Reading the interface between a nanobody and a TRUD domain-containing protein

The starting design is a nanobody that lies against a TRUD domain-containing protein, using all three CDR loops and part of its framework. Residues are numbered sequentially along each chain, not by an antibody scheme.

Target sequence: MQYHLASYYLPHEKPMVMIEKVHFVDEQQCICSVEVNKQGILSPFLNEDDALPNFYAIELMAQTIGVWNGYHGMVNYQKPTLGMLLGGRAIKSTLNAFPYNSHLMIHADLVLNDAKLANFECKITINQQIVTTGKLNVYEPDECELDNLFGQQRFG

Starting nanobody: QVQLVESGGGLVQPGGSLRLSCAASGFISDNYIMAWFRQAPGKEREGVSWLHLKFGATTYVDSVKDRFTISRHNANNTVYLQMNMLKPEDTAIYYCAAFRLGLLFGNRNSGNYWGQGTQVTVSS

This is the structural model for those sequences.
């Protein structure tokens, strides 16, 4: 059996789903892809050159981690253990924007998974060349932390 | 809790202008994309314009490009949609939305907020 589209594993709704296909998921890694074009899911975010600004790279990486989390939640019939990005990140890119018609491959590799905190090393490639790297720290907030961040928004 | 309240809708003649406002209660950090959507009778809700709060980048659907402008005032937590050269096909309920970046939760619309909508009617 192959994977569903990334949206199947993600909590996001249109238009915030920014990755398209899932290529591989196991206990340590997740690989997703998305096309940069006006006909696809990235169309709301393209600049005047129809390219995706590089500041969206962190969201592509985060959603790839989200696929990892959603996949394991479904397979294991468990509540996901990851929740949101922490503030600190080390994103480095060789591009100001990902060009129109590029095929982005997003890799997320789990480095550390403590009960409340996880670290991922991530990269984005075009034609197998690394164009962006980053280290993402994610954590699962408890209900008090969620209330402080989002007020009284329900998380059922 | 974040609440979004739209205002500025109404009836206008073709070729006219309106400015919609979206006031946010509560704290909205720069980790959000603010957006305007619209839903015409019998149609699906569609995105109209997007504003990245941190980087200021704006995007528009082709049908409103060069006629509509999304903006915000500094410090007052309000996003605007300036609508010029209005056409009957712009008739719709317009919704303000805010989408938080960097969330990884399954199954929940955490960090997504929608206003109740404001009616815009373009008719002679």
């Amino acid at each position: 059996m192959q994977y569903h589209l990334a949206s199947y594993y993600l909590p996001h709704e249109k238009p915030m789903v920014m990755i398209e296909k899932v290529h591989f998921v196991d206990e340590q890694q997740c690989i997703c892809s998305v096309e940069v074009n006006k006909q696809g899911i990235l169309s709301p975010f393209l600049n005047e050159d129809d390219a995706l600004p590089n500041f969206y790279a962190i969201e592509l990486m985060a959603q790839t981690i989200g696929v990892w989390n959603g996949y394991h939640g479904m397979v294991n019939y468990q509540k996901p253990t990851l929740g949101m990005l922490l503030g600190g990140r080390a994103i480095k890119s060789t591009l100001n924007a990902f060009p129109y018609n590029s095929h982005l491959m997003i890799h997320a590799d789990l480095v550390l998974n403590d009960a409340k905190l996880a670290n991922f090393e991530c990269k984005i490639t075009i034609n197998q060349q690394i164009v962006t790297t980053g280290k993402l720290n994610v954590y699962e907030p408890d209900e008090c932390e969620l209330d402080n961040l989002f007020g009284q928004q329900r998380f059922g | 809790q974040v609440q979004l309240v739209e205002s500025g809708g109404g009836l206008v003649q073709p070729g006219g202008s309106l400015r919609l406002s979206c006031a946010a209660s509560g704290f909205i950090s720069d980790n959000y994309i603010m957006a305007w959507f619209r839903q015409a009778p019998g149609k699906e809700r569609e995105g109209v314009s997007w504003l990245h709060l941190k980087f200021g980048a704006t995007t528009y659907v082709d049908s409103v490009k060069d006629r509509f402008t999304i903006s915000r005032h500094n410090a007052n937590n309000t996003v605007y949609l300036q609508m010029n050269m209005l056409k009957p096909e712009d008739t719709a309920i317009y919704y303000c939305a805010a989408f938080r970046l960097g969330l990884l939760f399954g199954n929940r619309n955490s960090g997504n907020y929608w206003g109740q909508g404001t009616q815009v009617t373009v008719s002679s």

CDR3 places L104 in a pocket lined by target A62, G66, G83, M84 and V138, while its backbone hydrogen-bonds to target H12, E59, G83 and L85. I33 in CDR1 and the aromatic residues of CDR2 cover a patch around target P44, F45, F55 and Y56. Framework residues D62 and K65 form salt bridges with target K38 and E48.

All structures and effects described here are computed, and none was measured in a laboratory. Each design adds mutations to the template, meaning the best nanobody so far.

What happens with F105L and G111D in CDR3, where F105 rests on target G83 and P141, and G111 grazes target F150 and Q153? Computed binding goes down. L105 meets target N69 and T81 through G83, and D111 lies against target F150. The loop loses its backbone bonds to target G83 and L85, which may be the cost.

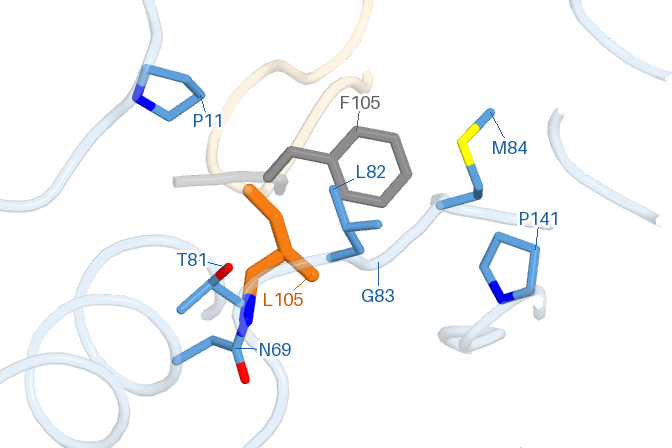
F105L, with the old side chain gray, the new one orange, and target residues including N69, G83 and P141 blue. The close-ups each come from a single predicted structure, whose polar contacts are dashed; some don't hold up in repeat predictions, and the text doesn't count them.

How do R100K and G102Q fare, given that R100 leans on target F150 and the backbone of G102 bonds to target E59 and L85? They are predicted to be tolerated, and the template stays. K100 only brushes target M16, while Q102 keeps the E59 bond and touches target I58 and L85. The pose shifts, and new packing perhaps offsets the lost backbone bonds to target G83 and L85.

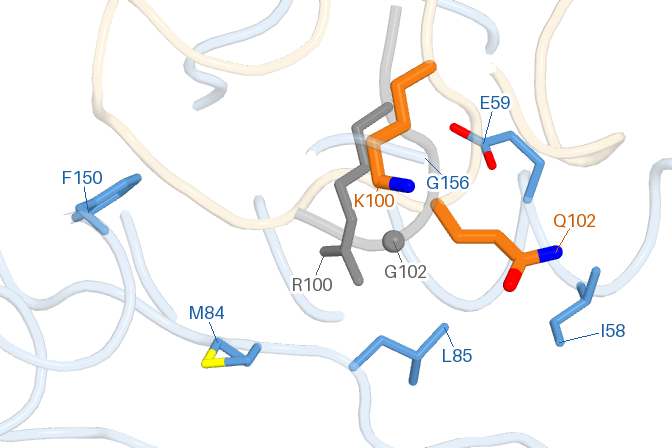
G102Q and R100K, with target I58, E59, L85 and F150.

What about K54L and F99P, when K54 in CDR2 has no steady partner and F99 in CDR3 covers target P15 and M16? This design comes out far behind in the prediction. It cannot be placed reliably on the target, so there are no new contacts to read. Proline may both remove useful packing and distort CDR3, though K54L could contribute.

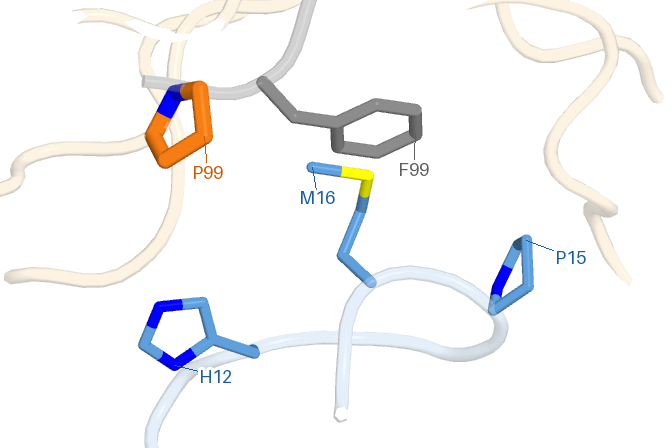
F99P, with target H12, P15 and M16.

What follows from F55Y and N109G, where the nanobody's F55 touches the target's F55, and N109 skims target E13 and Q153? Computed binding goes up, and both mutations enter the template. Y55 keeps the aromatic contact in CDR2, while G109 gains a backbone hydrogen bond with target P11. Glycine's flexibility plausibly lets CDR3 approach more closely, although the two effects cannot be separated.

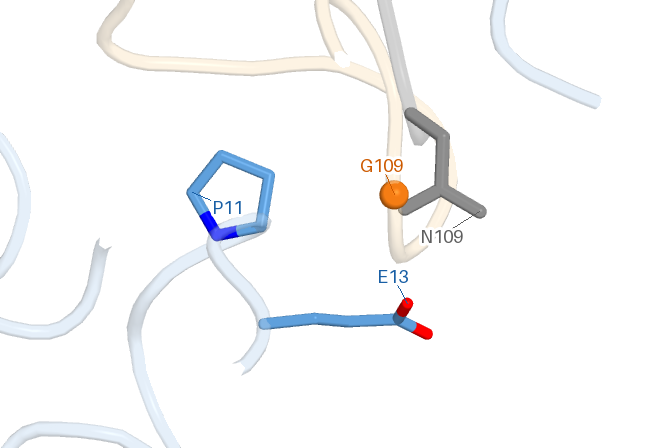
N109G, with target P11 and E13.

How does CDR3 take L104I and R108K, with L104 in the pocket and R108 touching target E13 and bonding to the backbone of target S7, L10 and H12? The design is predicted to bind more tightly and becomes the template. I104 trades contact with target G66 for I65, and K108 keeps arginine's bonds while adding contact with target P11. Nanobody F105 gains a backbone bond with target G83, and the salt bridge from K65 to target E48 is regained. Together, these conservative mutations may seat the loop better.

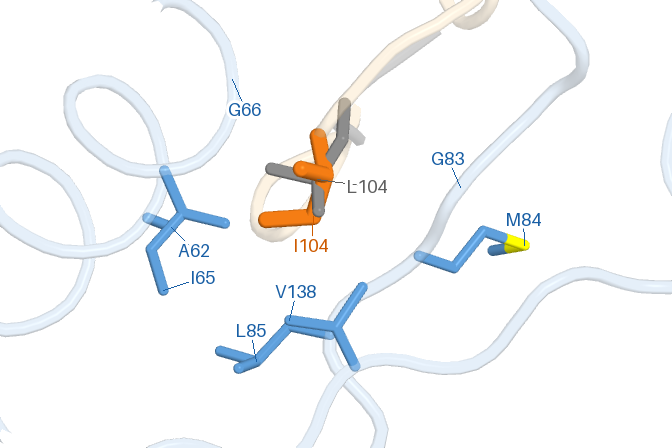
L104I, with target A62, I65, G66, M84 and V138.

What do I28P and I33R do in CDR1, where I28 has no stable contact and I33 sits against target M16, F45 and Y56? They are predicted to be damaging. P28 hardly reaches target L149, while R33 keeps isoleucine's partners and adds hydrogen bonds to target P44 and Y56. The contacts do not explain the decline. Burying a charge or stiffening the loop might.

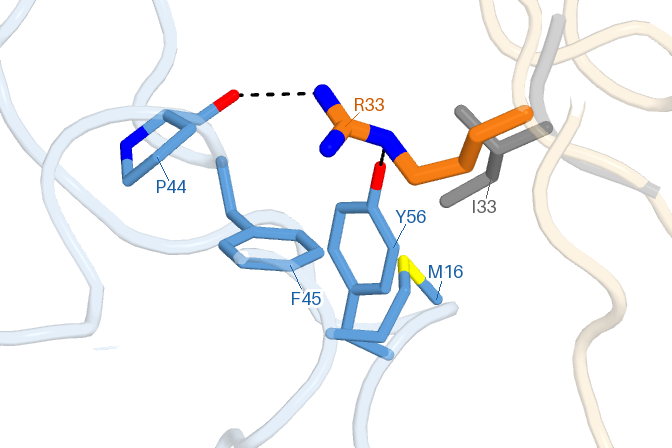
I33R, with target M16, P44, F45 and Y56.

What comes of I104F and G109N, which replace the pocket isoleucine and the glycine bonded to target P11? Computed binding goes down sharply. F104 retains target A62 and G83 but loses I65, M84 and V138, and N109 lacks the backbone bond to target P11. A poorly fitting ring and a loosened loop probably both matter.

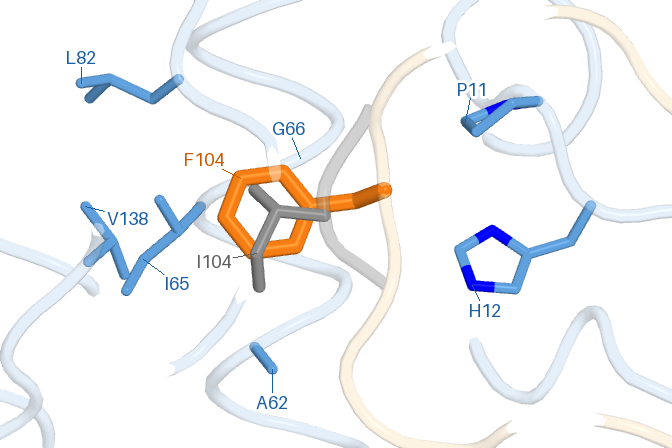
I104F, with target A62, I65, G66 and V138.

Where do Y55R and L103G lead, given that Y55 touches target F55, and L103 rests on target P11 with its backbone bonded to target H12? The result is expected to be a much weaker binder. R55 still reaches target F55 and G103 keeps the backbone bond, but the P11 packing disappears and the pose shifts. The leucine may brace CDR3, and arginine may be a poor substitute for an aromatic ring.

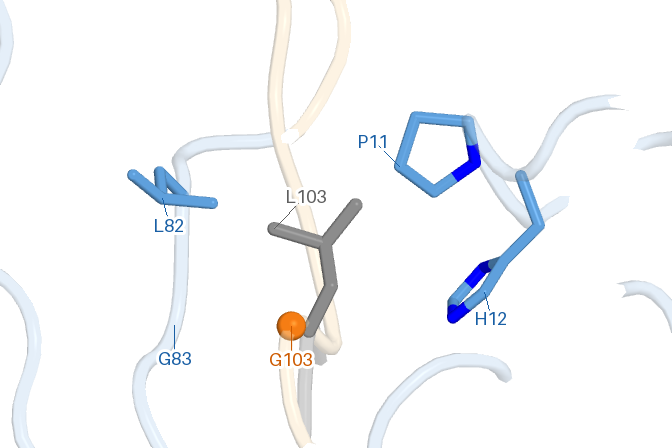
L103G, with target P11, H12, L82 and G83.

How do I33W and S110P turn out, with I33 nestled among target M16, F45 and Y56, and S110 just brushing target P11? They are predicted to be severely damaging. W33 holds only target Y56, and P110 meets target L146 and F150. The nanobody shifts, gaining framework contacts around target E13 to P15 but losing bonds to target P44 and K38. Tryptophan may be too bulky here, though proline could also redirect CDR3.

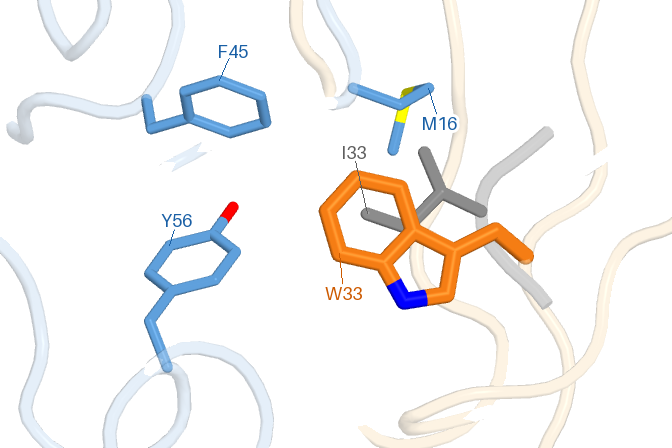
I33W, with target M16, F45 and Y56.

What is the effect of K108R and G109R, where K108 bonds to the backbone of target S7, L10 and H12, and G109 to that of target P11? The design is predicted to bind more weakly. Neither arginine finds a lasting contact. Since R108 made those bonds in earlier designs, the likelier cause is arginine replacing glycine at 109.

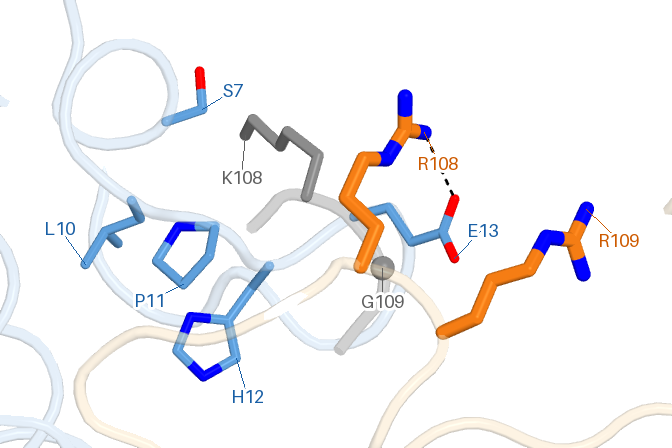
K108R and G109R, with target S7 and L10 through E13.

What about H52F and Y113L, when H52 in CDR2 contacts target F55 and Y56, and Y113 in CDR3 grazes target L149 and F150? This pair comes out behind in the prediction. F52 keeps the same aromatic partners, L113 skims target Q153, and nanobody K65 loses its salt bridge. These modest differences offer no clear explanation.

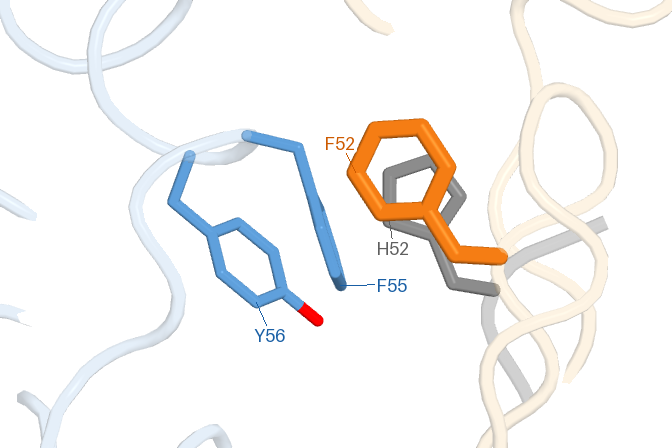
H52F, with target F55 and Y56.

How do F105S and N107P fare, where F105 lies along target N69, T81 and L82 with a backbone bond to target G83, and N107 lightly touches target P11? They are predicted to be advantageous, and both join the template. S105 keeps that bond and adds side-chain hydrogen bonds to the backbone of target T81, L82 and G83. A small hydroxyl seems well suited to this exposed backbone. P107 makes only glancing contacts but may steady the turn. The gain comes despite the loss of the nanobody's K65 salt bridge.

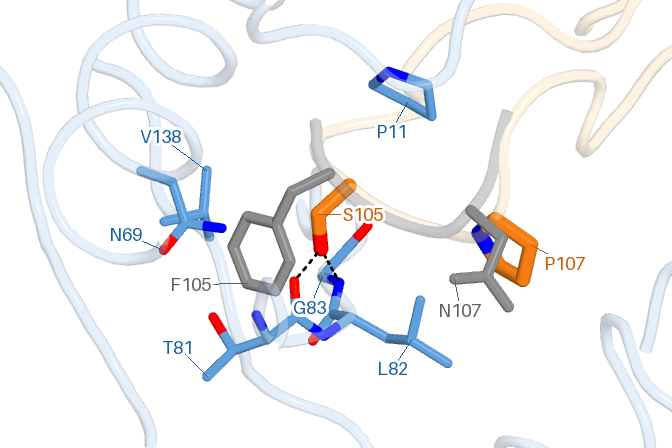
F105S and N107P, with target P11, N69, T81, L82 and G83.

What happens with Y32P and G106S, given that Y32 in CDR1 has no steady partner and G106 in CDR3 brushes target P11 and L82? Computed binding goes down. Neither new residue makes a firm contact, and nanobody S105 loses its bond to target L82. The turn may need glycine at 106, or proline may disturb CDR1.

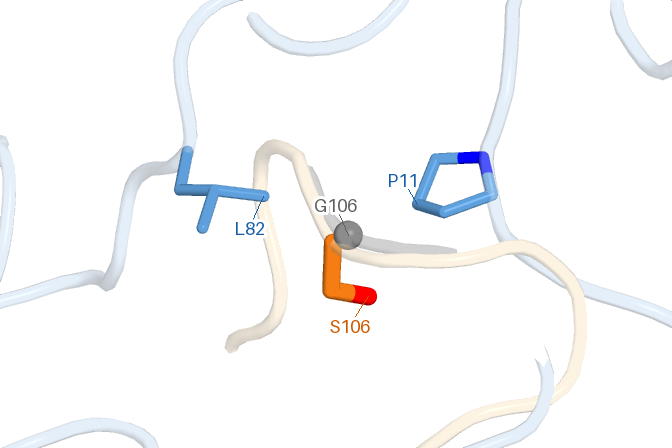
G106S, with target P11 and L82.

What do I104V and S105R bring, with I104 filling the pocket and S105 bonded to the backbone of target T81 through G83? Computed binding is about unchanged, so the template is kept. V104 holds the same pocket partners and adds target L85. R105 hydrogen-bonds to target T81 and forms a salt bridge with target E140, plausibly making up for the serine bonds it gives up.

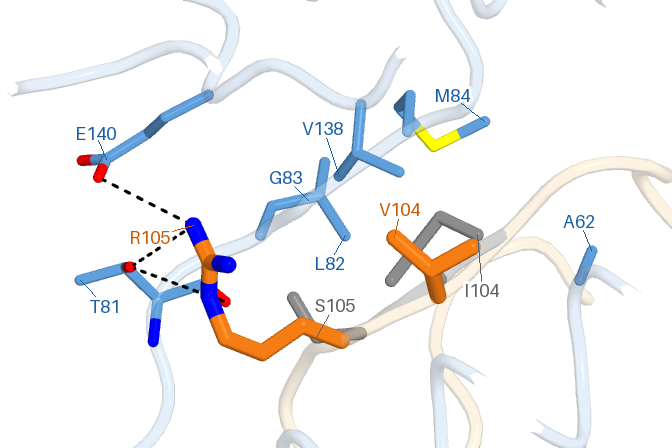
I104V and S105R, with target A62, T81, M84, V138 and E140.

How does CDR3 respond to R100V and L101R, where R100 now only skims target M16 and M84, and L101 rests against target E59? The design is expected to be a weaker binder. V100 reaches target F150, but R101 makes only faint contacts and no salt bridge with target E59. Nanobody I33 also loses target F45 and Y56, suggesting that leucine at 101 helps support the neighboring patch.

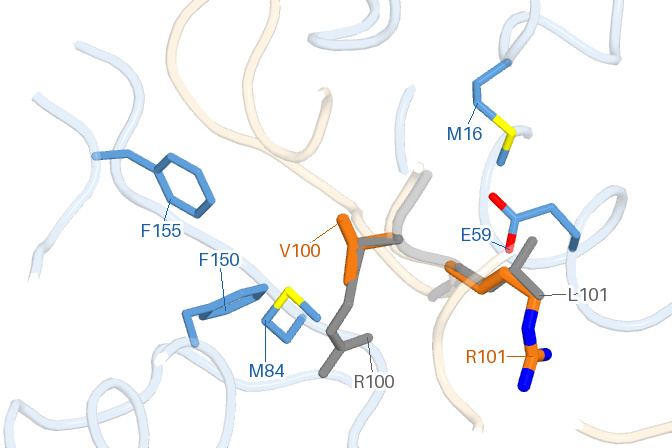
R100V and L101R, with target M16, E59, M84 and F150.

What follows from G102R and I104Q, which replace the glycine bonded to target E59 and L85 and the isoleucine in the pocket? They come out behind in the prediction. R102 keeps the E59 bond and swaps the bond with target L85 for one to L86. Q104 touches target G66, G83 and V138 but loses A62, I65 and M84. A polar amide probably suits this largely nonpolar pocket poorly, though R102 may share the blame.

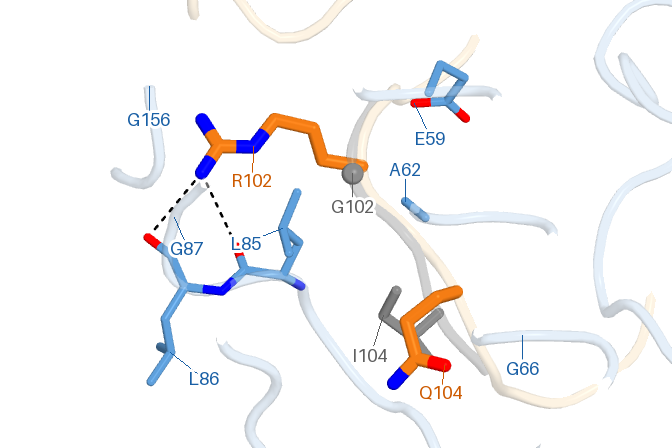
I104Q and G102R, with target E59, A62, G66, L85 and L86.

Where do G106A and P107T lead, when both old residues merely graze target P11 and L82? The design is predicted to bind more weakly. A106 gains contact with target F150 and T107 stays near target P11, but nanobody S105 again loses its bond to target L82. Both replacements of G106 coincide with that loss, hinting that the shape of the turn positions the serine.

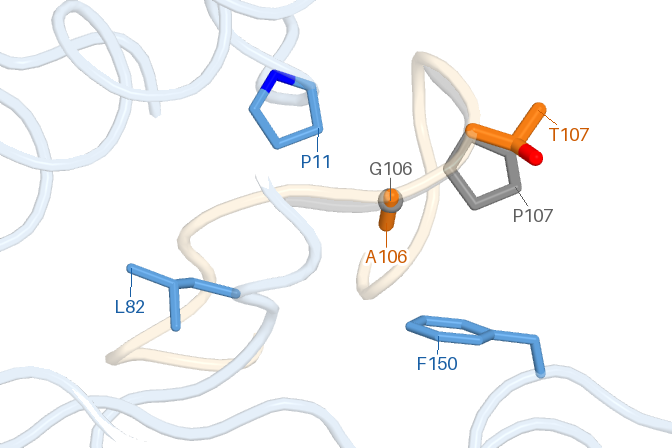
G106A and P107T, with target P11, L82 and F150.

What comes of R100I and I104W, with R100 lightly touching target M16 and M84, and I104 enclosed by target A62, I65, G83, M84 and V138? They are predicted to be tolerated, leaving the template as it is. I100 lies against target M84 and F150. W104 gives up target A62, reaches N69 and Y139, and hydrogen-bonds to the target backbone at M84 and Y139. Size alone therefore seems not to exclude a residue here, and these gains may balance losses at nanobody S105 and S110.

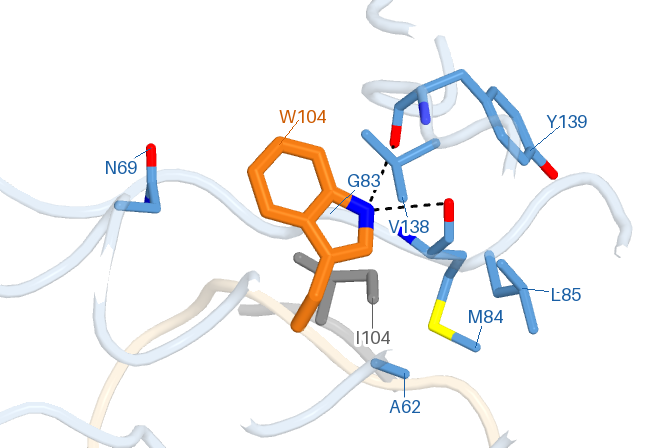
I104W, with target A62, N69, M84, V138 and Y139.

The best design overall carries F55Y, L104I, F105S, N107P, R108K and N109G. It comes out far ahead of the starting nanobody in the prediction, and its interface is modelled with confidence.

Final nanobody: QVQLVESGGGLVQPGGSLRLSCAASGFISDNYIMAWFRQAPGKEREGVSWLHLKYGATTYVDSVKDRFTISRHNANNTVYLQMNMLKPEDTAIYYCAAFRLGLISGPKGSGNYWGQGTQVTVSS

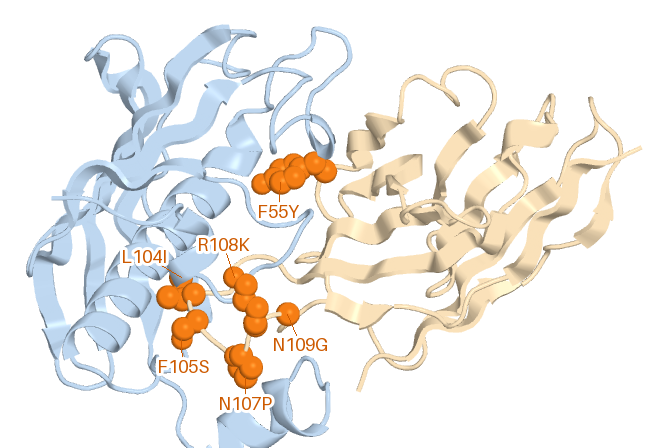
The final complex, with the target pale blue, the nanobody pale orange and the side chains that differ from the start as orange spheres.

For this target, the predictions favor a CDR3 that fills the pocket around target A62, I65, M84 and V138 and hydrogen-bonds to the nearby backbone. Because mutations came in pairs, preferences at single positions remain inferences. Nanobody position 104 suits isoleucine, with valine and tryptophan tolerated in the pairs tried. Position 105 suits a hydrogen-bond donor such as serine or arginine. Glycine at 106 and proline at 107 appear to shape the turn, while lysine at 108 and glycine at 109 engage the target backbone from S7 to H12.

Around that core, the predictions favor keeping the nanobody's hydrophobic I33, F99, L101 and L103, with histidine at 52 and an aromatic ring at 55. Position 100 appears more permissive. They disfavor designs that put charge or bulk at 33, proline at 99, arginine at 101, glycine at 103, or phenylalanine or glutamine at 104, along with those that replace the glycines at 106 and 109. Added contacts alone do not reliably raise computed binding, especially when the pose shifts or the loop gives up backbone bonds.